Designing an antibody Fv against a Lactobacillus ImmA/IrrE family metallo-endopeptidase

Target sequence: MMDRTFSYLKKLASNLGVTIRYSYKMNNTTPSVYDQYSNQIVLNMNATDMLFQFAHEIAHSLTRESCLLYKTSNIFHSKAEYEANSLAIKILKDFYFKDVEIENRGIDNFMLYYKIPYNFWDLCMTA

Starting Fv, with VH and VL each numbered sequentially: VH: QVQLQQSGAELVKPGASVKLSCKASGYTFTRHNMNWVRQRPEQGLEWIGWINPGNGNTQYNEKFKGKATLTTDTSSSTAYMQLSRLTSEDSAVYFCARLYNRAYLDYWGQGTLVTVSA VL: DIVMTQSPATLSVTPGDRVSLSCRASQSVVILLHWYQQKSHESPRLLIKYSSKLASGIPSRFSGSGSGSDFTLSINSVEPEDVGVYYCQNTFFLPKTFGAGTKLELK

Predicted complex (target, then binder):
Amino acid sequence: MMDRTFSYLKKLASNLGVTIRYSYKMNNTTPSVYDQYSNQIVLNMNATDMLFQFAHEIAHSLTRESCLLYKTSNIFHSKAEYEANSLAIKILKDFYFKDVEIENRGIDNFMLYYKIPYNFWDLCMTA
Amino acid sequence: QVQLQQSGAELVKPGASVKLSCKASGYTFTRHNMNWVRQRPEQGLEWIGWINPGNGNTQYNEKFKGKATLTTDTSSSTAYMQLSRLTSEDSAVYFCARLYNRAYLDYWGQGTLVTVSA
Amino acid sequence: DIVMTQSPATLSVTPGDRVSLSCRASQSVVILLHWYQQKSHESPRLLIKYSSKLASGIPSRFSGSGSGSDFTLSINSVEPEDVGVYYCQNTFFLPKTFGAGTKLELK
């Protein structure tokens, strides 16, 4: 599942024309980042939630309109992060549960598997 | 105001090539992929491919590899599509369309009719 | 290749009707599903982006819903100017496939 998720996200980034730079030297608390000017994700391979970060940065590449607005305001920055997290969760849920009937989808196990913080529980239920 | 102005209609013989143009204005040409879409008579839309004018990278629908070649001229803000080895099946209207946020086609050209006739 | 299946192929309506157009993807496209309207002899026009967000200048009688593989375009109260063909498009996977379209026509 972990290797399959990574391969899935790499394929998705490729289909979107997004390049990836893999960093093995970043501190495990340093977040991954999407650079809209180079259309590149710098992915922190040391992060414990690396797959969630990967999906999150892919989501930023798809919602760039919000990122442009939010460079000038902390309020708009927070909204852009919420939208990116929402889309990232949708991407991961669709992959994780692709062969699972809706009534059998355990959201707690999904969140544990990807190391998604529990403050996103409501978003994981509704995404 | 964003505008995509496409070249005029083409009447060509089977086996020939044609080069269609799409001139962009009202935005930074190099920041948005240019897409090309085919619509054959009485039929739906077919995505052909896209080009990133900032670096020249392309992606094609496999169906159109070898048929379509996408290029740009950044100095004139113009995207081009060359169609080669034309047959009657290539007779269609061809649209250019701007990709926004790597996600959707927000502005479309007026279309160029290509007619392939013996 | 991902297949985008639209139904019905043709929908005949009376002005004021509430209508729904279906688009089904053969694989999940999450919310990277967009709707376009094409009137006779015109270029396509973006109606709905990201499954449910209205494009600029589009009347509020249009709405979209869905996520994953099942999507719906709704017109609350059809106007005569809504006649045309409606296409859904996947932009999550390559190729960026369109559906075959739903033709909306007046009775």
């Amino acid at each position: 599942m972990m290797d399959r998720t990574f391969s899935y996200l790499k394929k998705l980034a490729s289909n979107l024309g997004v390049t990836i730079r893999y960093s093995y030297k970043m501190n495990n608390t340093t977040p991954s980042v999407y650079d809209q000017y180079s259309n590149q994700i710098v992915l922190n391979m040391n992060a414990t939630d690396m797959l969630f970060q990967f999906a999150h940065e892919i989501a930023h590449s798809l919602t760039r309109e919000s990122c442009l607005l939010y460079k000038t305001s902390n309020i708009f920055h927070s909204k852009a992060e919420y939208e990116a997290n929402s889309l990232a969760i949708k991407i991961l849920k669709d992959f994780y549960f692709k062969d699972v009937e809706i009534e059998n989808r355990g959201i707690d196990n999904f969140m544990l598997y990807y190391k998604i913080p529990y403050n996103f529980w409501d978003l994981c239920m509704t995404a | 105001q964003v505008q995509l102005q496409q070249s005029g209609a083409e009447l060509v013989k089977p086996g020939a090539s044609v080069k269609l143009s799409c001139k962009a204005s009202g935005y930074t040409f190099t920041r948005h992929n240019m897409n090309w879409v085919r619509q054959r008579p009485e039929q739906g839309l077919e995505w052909i491919g896209w080009i990133n004018p900032g670096n020249g990278n392309t992606q094609y629908n496999e169906k159109f590899k070898g048929k379509a070649t996408l290029t740009t001229d950044t100095s004139s803000s113009t995207a081009y599509m060359q169609l080669s080895r034309l047959t009657s099946e290539d007779s269609a209207v061809y649209f250019c369309a701007r990709l926004y946020n790597r996600a959707y086609l927000d502005y479309w050209g007026q279309g160029t009719l290509v007619t392939v006739s013996a | 290749d991902i297949v985008m299946t639209q139904s019905p192929a043709t929908l005949s309506v009376t002005p004021g009707d509430r209508v729904s157009l279906s688009c089904r993807a053969s694989q999940s496209v999450v919310i990277l599903l967009h709707w376009y309207q094409q009137k006779s002899h015109e270029s396509p026009r973006l109606l709905i982006k990201y499954s449910s967000k209205l494009a600029s200048g589009i009347p509020s009688r249009f709405s979209g819903s869905g996520s994953g593989s099942d999507f719906t375009l709704s017109i609350n109260s059809v106007e005569p100017e809504d006649v045309g063909v409606y296409y859904c498009q996947n932009t999550f996977f390559l190729p960026k496939t369109f559906g075959a379209g739903t033709k909306l026509e007046l009775k």

All structures and effects on binding described here are computational predictions rather than measurements.

1. Q: Could VH G54Y give the binder a tighter hold on the target? A: Yes, a tighter hold is predicted. Gly54 in CDR-H2 has no side chain and makes no consistent contact, whereas tyrosine rests against Ser38 in a target loop. Reaching this previously unused surface probably accounts for the gain. The mutant becomes the current lead.

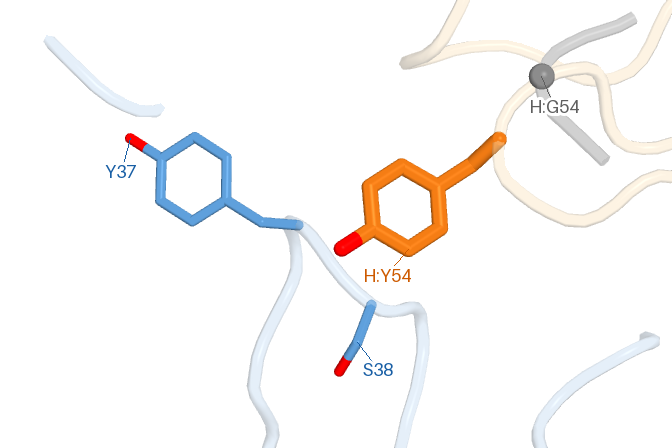
VH G54Y beside target Tyr37 and Ser38, with the old residue in gray, the new side chain in orange and target residues in blue. These views use one predicted model apiece and draw its polar contacts as dashes; the text counts only contacts that most of the models share.

2. Q: Does VL K96R strengthen or weaken the complex with the target? A: It is predicted to do neither. Lys96 in CDR-L3 hydrogen-bonds to the backbone of target Asn15, while arginine only grazes Asn15 and Leu16. VH Gln59 also loses its bond to the target's Ser14 backbone. However, VH Asn101 gains a bond to the target's Leu62 backbone, and the VL Phe92 backbone gains one to Asn15. These changes may cancel out, and the current lead keeps lysine.

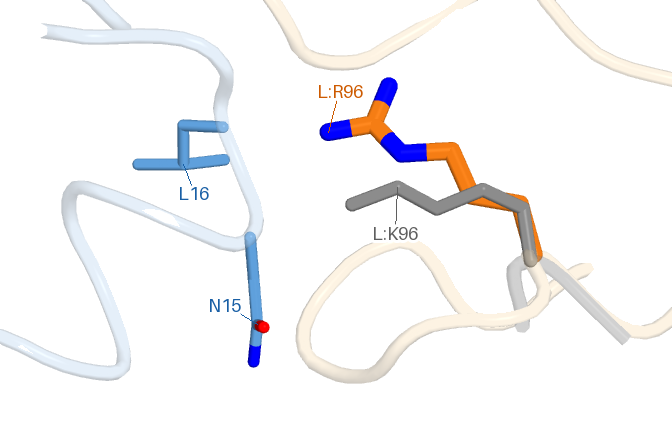
VL K96R beside target Asn15 and Leu16.

3. Q: How would VH N101D change the binder's engagement with the target? A: It greatly weakens predicted engagement. Asn101 in CDR-H3 lies against target Leu62 and Thr63 and hydrogen-bonds to the Arg64 backbone. With aspartate, the complex cannot be placed reliably. Although similar in shape, aspartate lacks the amide's hydrogen-bond donor and would bring negative charge near target Glu65, and either could be responsible. Asparagine stays.

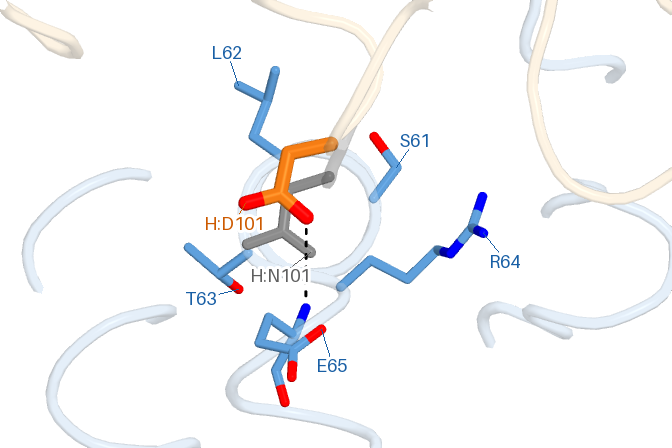
VH N101D with the target stretch from Ser61 to Glu65.

4. Q: Assume VL V30T + Y50S were introduced. Is binding to the target predicted to drop? A: Yes, it is predicted to drop sharply. In the current lead, Val30 in CDR-L1 packs against Lys90 and Asp94 on a target helix, and Tyr50 in CDR-L2 hydrogen-bonds to the target's Leu62 backbone. The mutant yields no dependable binding arrangement. Threonine makes a nonpolar contact more polar, and serine may be too short to reach the target, but their effects cannot be separated. Neither edit is kept.

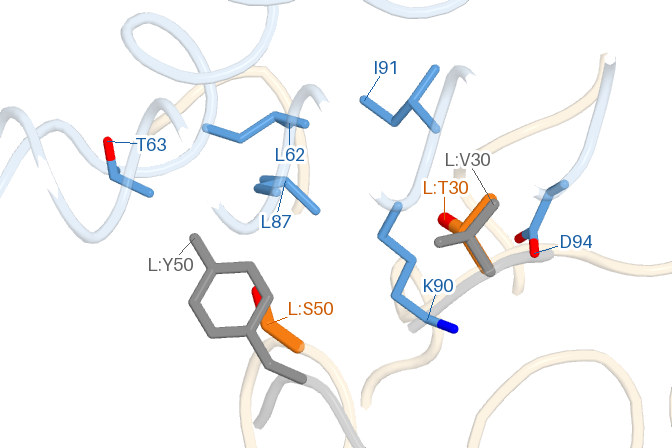
VL V30T + Y50S among target residues including Leu62, Lys90 and Asp94.

5. Q: How does VH R102N look for binding? A: Very promising: predicted binding improves greatly. Arg102 in CDR-H3 hydrogen-bonds to target Tyr34 and Asn39 and presses against Asn39 and Ser61. Asparagine gives up Tyr34, keeps the Asn39 bond and adds one to the Ser61 backbone. VH Trp50 also gains packing against target Asn15 and Gly17. A compact, neutral amide may fit better here, especially as the starting design places Arg102 near the like charge of target Arg64. This mutant is the new lead.

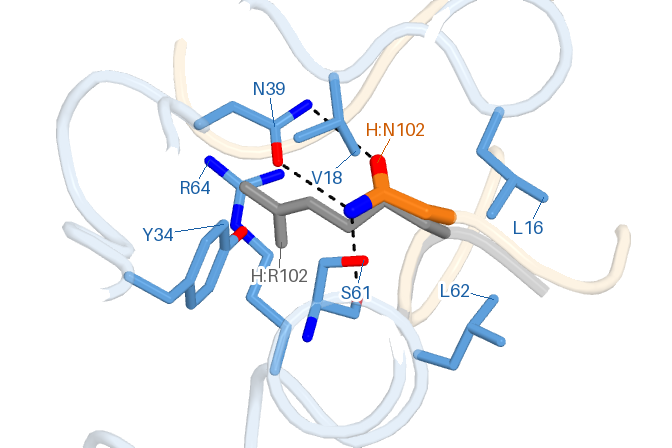
VH R102N among target residues including Tyr34, Asn39, Ser61 and Arg64.

6. Q: Could VH W50N give the binder a tighter hold on the target? A: No, a looser hold is predicted. Trp50 in CDR-H2 covers target Asn15, Leu16 and Gly17, where a helix ends. Asparagine makes no lasting contact, and VL Lys96 loses its bond to the Asn15 backbone. The broad indole ring probably both buries this patch and steadies neighbouring contacts, so tryptophan is retained.

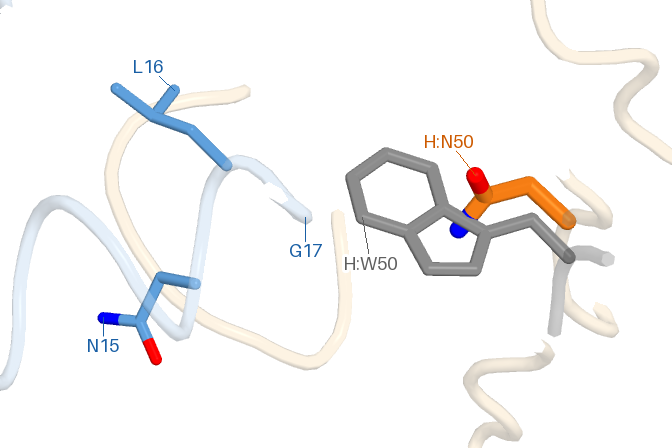
VH W50N beside target Asn15, Leu16 and Gly17.

7. Q: Does VH Y100A strengthen or weaken the complex with the target? A: It is predicted to strengthen it. Tyr100 in CDR-H3 leans on target Glu65, while alanine has no regular contact with the target. The contacts do not explain the gain, though removing the ring might let the loop settle more comfortably. Ala100 joins the current lead.

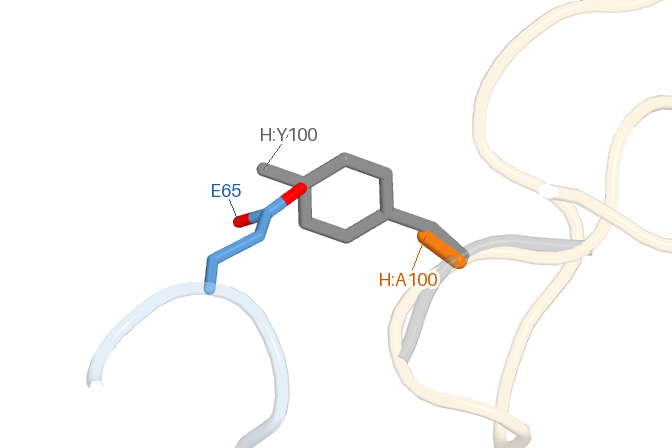
VH Y100A beside target Glu65.

8. Q: How would VH N52D change the binder's engagement with the target? A: It leaves predicted engagement about the same. Neither asparagine nor aspartate at this CDR-H2 position touches the target consistently. That is probably why the swap is tolerated here but costly at VH 101, which sits in the interface. The current lead keeps Asn52.

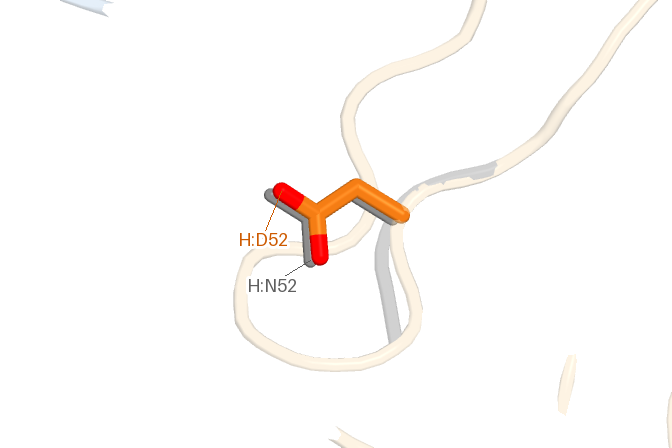
VH N52D, with no target residue close enough to be drawn.

9. Q: Assume VH Y54W were introduced. Is binding to the target predicted to drop? A: No, it is predicted to stay roughly level. Tyrosine packs against target Ser38, and the larger tryptophan extends to Tyr37 as well. The added coverage brings no clear benefit, suggesting that tyrosine already supplies what this loop rewards. Tyr54 remains.

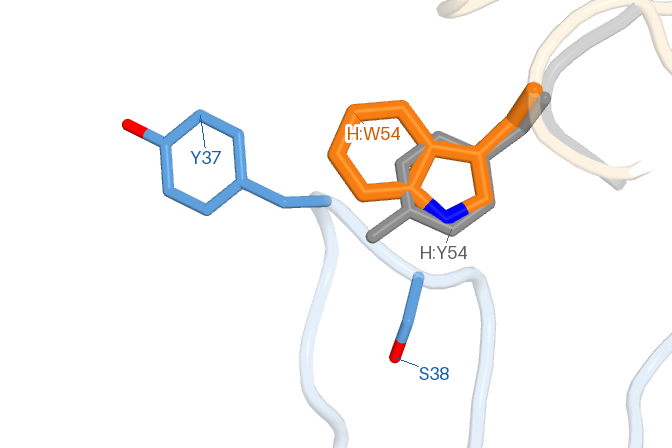
VH Y54W beside target Tyr37 and Ser38.

10. Q: How does VH Y54Q look for binding? A: Unremarkable, with predicted binding essentially unchanged. Glutamine trades tyrosine's packing on target Ser38 for a hydrogen bond to the Tyr37 backbone. Since tyrosine, tryptophan and glutamine fare alike, reaching this loop seems to matter more than having an aromatic ring. The current lead is unchanged.

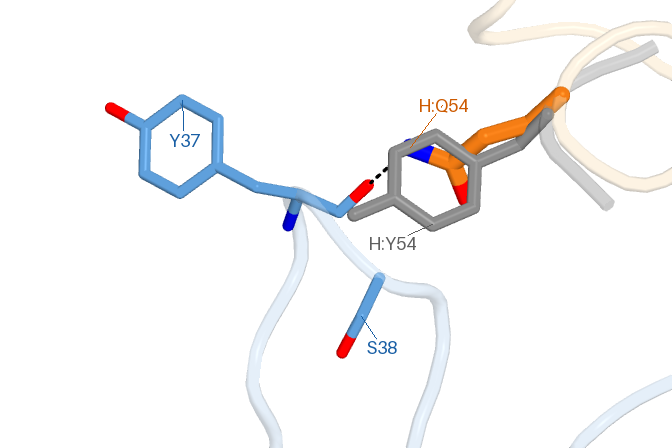
VH Y54Q beside target Tyr37 and Ser38.

11. Q: Could VH W50H + VL F92M give the binder a tighter hold on the target? A: No, a much looser hold is predicted. VH Trp50 packs against target Leu16 and Gly17, whereas histidine only brushes Asn15. VL Phe92 in CDR-L3 contacts target Tyr8 and Leu12 and bonds to Asn15 through its backbone, but methionine keeps only the Leu12 contact. VL Lys96 loses its Asn15 bond too, although VH Asn101 gains packing on target Arg64. Losing both large aromatics probably loosens the grip on this helix, with each edit's share unknown. Both edits are dropped.

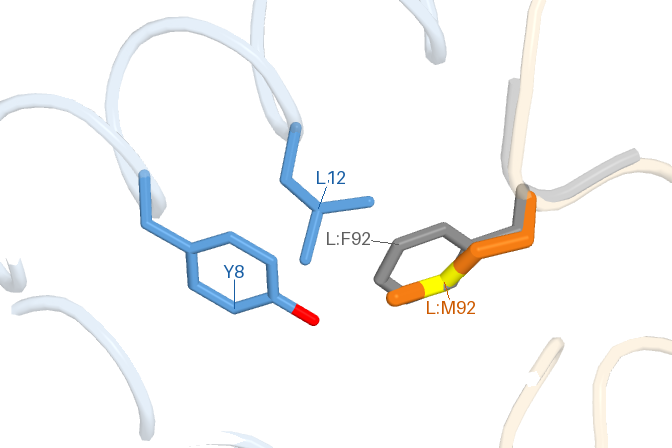
The VL F92M edit beside target Tyr8 and Leu12.

12. Q: Does VL Y50M + L94I strengthen or weaken the complex with the target? A: It is predicted to strengthen it. Methionine gives up Tyr50's hydrogen bond to the target's Leu62 backbone and only skims Leu62 and Leu87. In CDR-L3, Ile94 packs against target Asn15 as leucine did. These contacts offer no clear explanation, and neither edit can be credited alone, but the Tyr50 bond appears dispensable in this setting. Both edits enter the current lead.

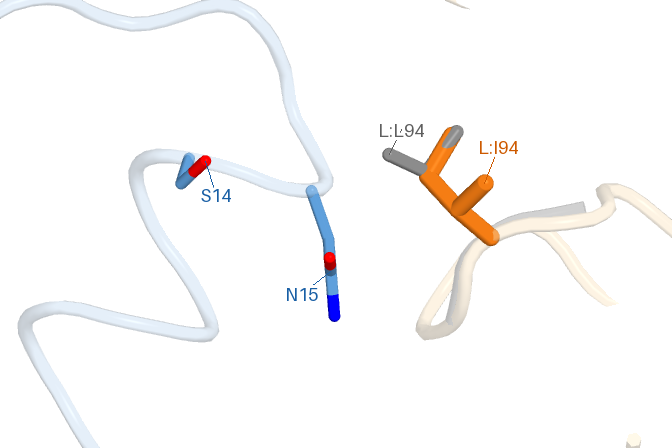
The VL L94I edit beside target Ser14 and Asn15.

13. Q: How would VL I94Y change the binder's engagement with the target? A: It weakens predicted engagement. Isoleucine sits against target Asn15, which tyrosine scarcely reaches. VH Trp50 also loses its packing on target Asn15 and Leu16, and VH Gln59 loses its bond to the Ser14 backbone. The bulky ring may disturb the spot where both binder chains meet this helix. Isoleucine stays.

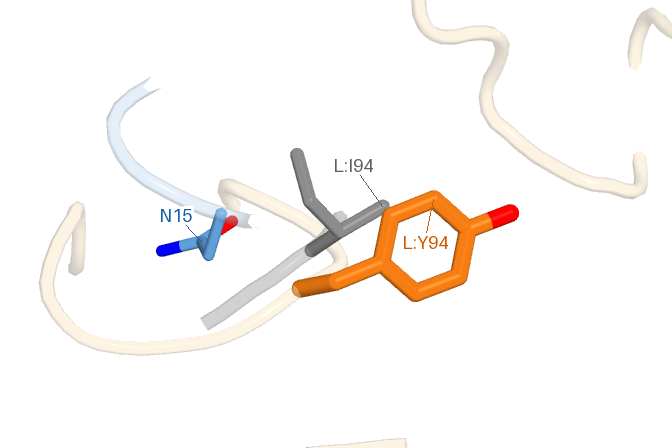
VL I94Y beside target Asn15.

14. Q: Assume VL S28V + F92L were introduced. Is binding to the target predicted to drop? A: Yes, it is predicted to drop. Ser28 in CDR-L1 hydrogen-bonds to target Asp94, while valine can only pack against it, and VL Val30 loses its own Asp94 contact. Leu92 preserves phenylalanine's Leu12 packing and backbone bond to Asn15 but misses target Tyr8. VH His32 gains contact with target Glu65, apparently too little to compensate. Either edit or both could cause the decline, and neither is kept.

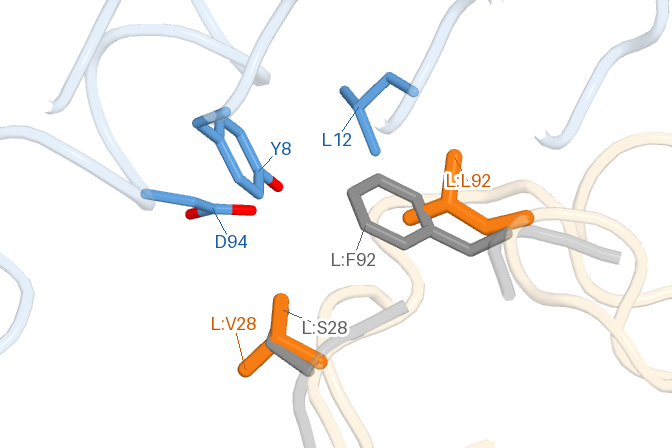
VL S28V + F92L with target Tyr8, Leu12 and Asp94.

The best design overall is the mutant from step 12, carrying VH G54Y + Y100A + R102N and VL Y50M + L94I. It is predicted to bind far better than the starting Fv, with a confidently modelled interface.

Final sequence: VH: QVQLQQSGAELVKPGASVKLSCKASGYTFTRHNMNWVRQRPEQGLEWIGWINPYNGNTQYNEKFKGKATLTTDTSSSTAYMQLSRLTSEDSAVYFCARLANNAYLDYWGQGTLVTVSA VL: DIVMTQSPATLSVTPGDRVSLSCRASQSVVILLHWYQQKSHESPRLLIKMSSKLASGIPSRFSGSGSGSDFTLSINSVEPEDVGVYYCQNTFFIPKTFGAGTKLELK

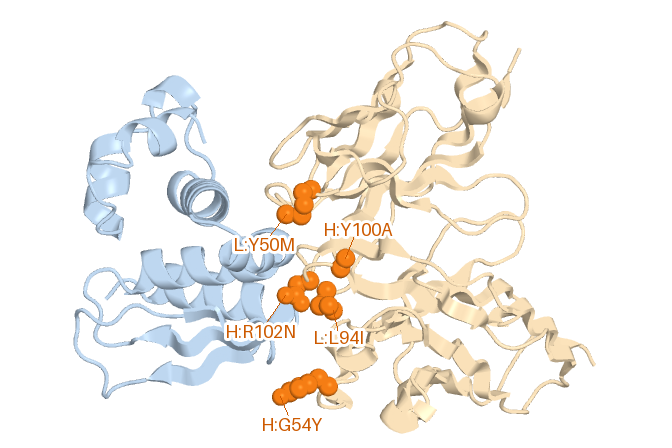
The whole final complex, with the target in pale blue, the binder in pale orange and side chains that differ from the start as orange spheres.

What does this target want from a binder? Along its Tyr8 to Leu16 helix, the predictions favor a large aromatic at VH 50 and a branched aliphatic residue at VL 94. VH Gln59 and VL Lys96 bond to the helix backbone, though arginine is tolerated at VL 96. Phenylalanine at VL 92 reaches both target Tyr8 and Leu12 and looks worth keeping, although it is only replaced alongside other edits.

Around target Asn39 and Ser61 to Glu65, the predictions favor compact, neutral amides at VH 101 and 102 that can bond to backbone, with alanine over tyrosine at VH 100. The target's Tyr37 to Ser38 loop rewards a VH 54 side chain long enough to reach it, whether aromatic or polar. On the target's Leu87 to Asp94 helix, the best design retains nonpolar VL Val30 and Ile31 and a hydrogen bond from VL Ser28, though none is tested alone.

The predictions argue against smaller polar residues at VH 50, glycine at VH 54, aspartate at VH 101, arginine at VH 102, tyrosine at VL 94 and the pairing VL V30T + Y50S.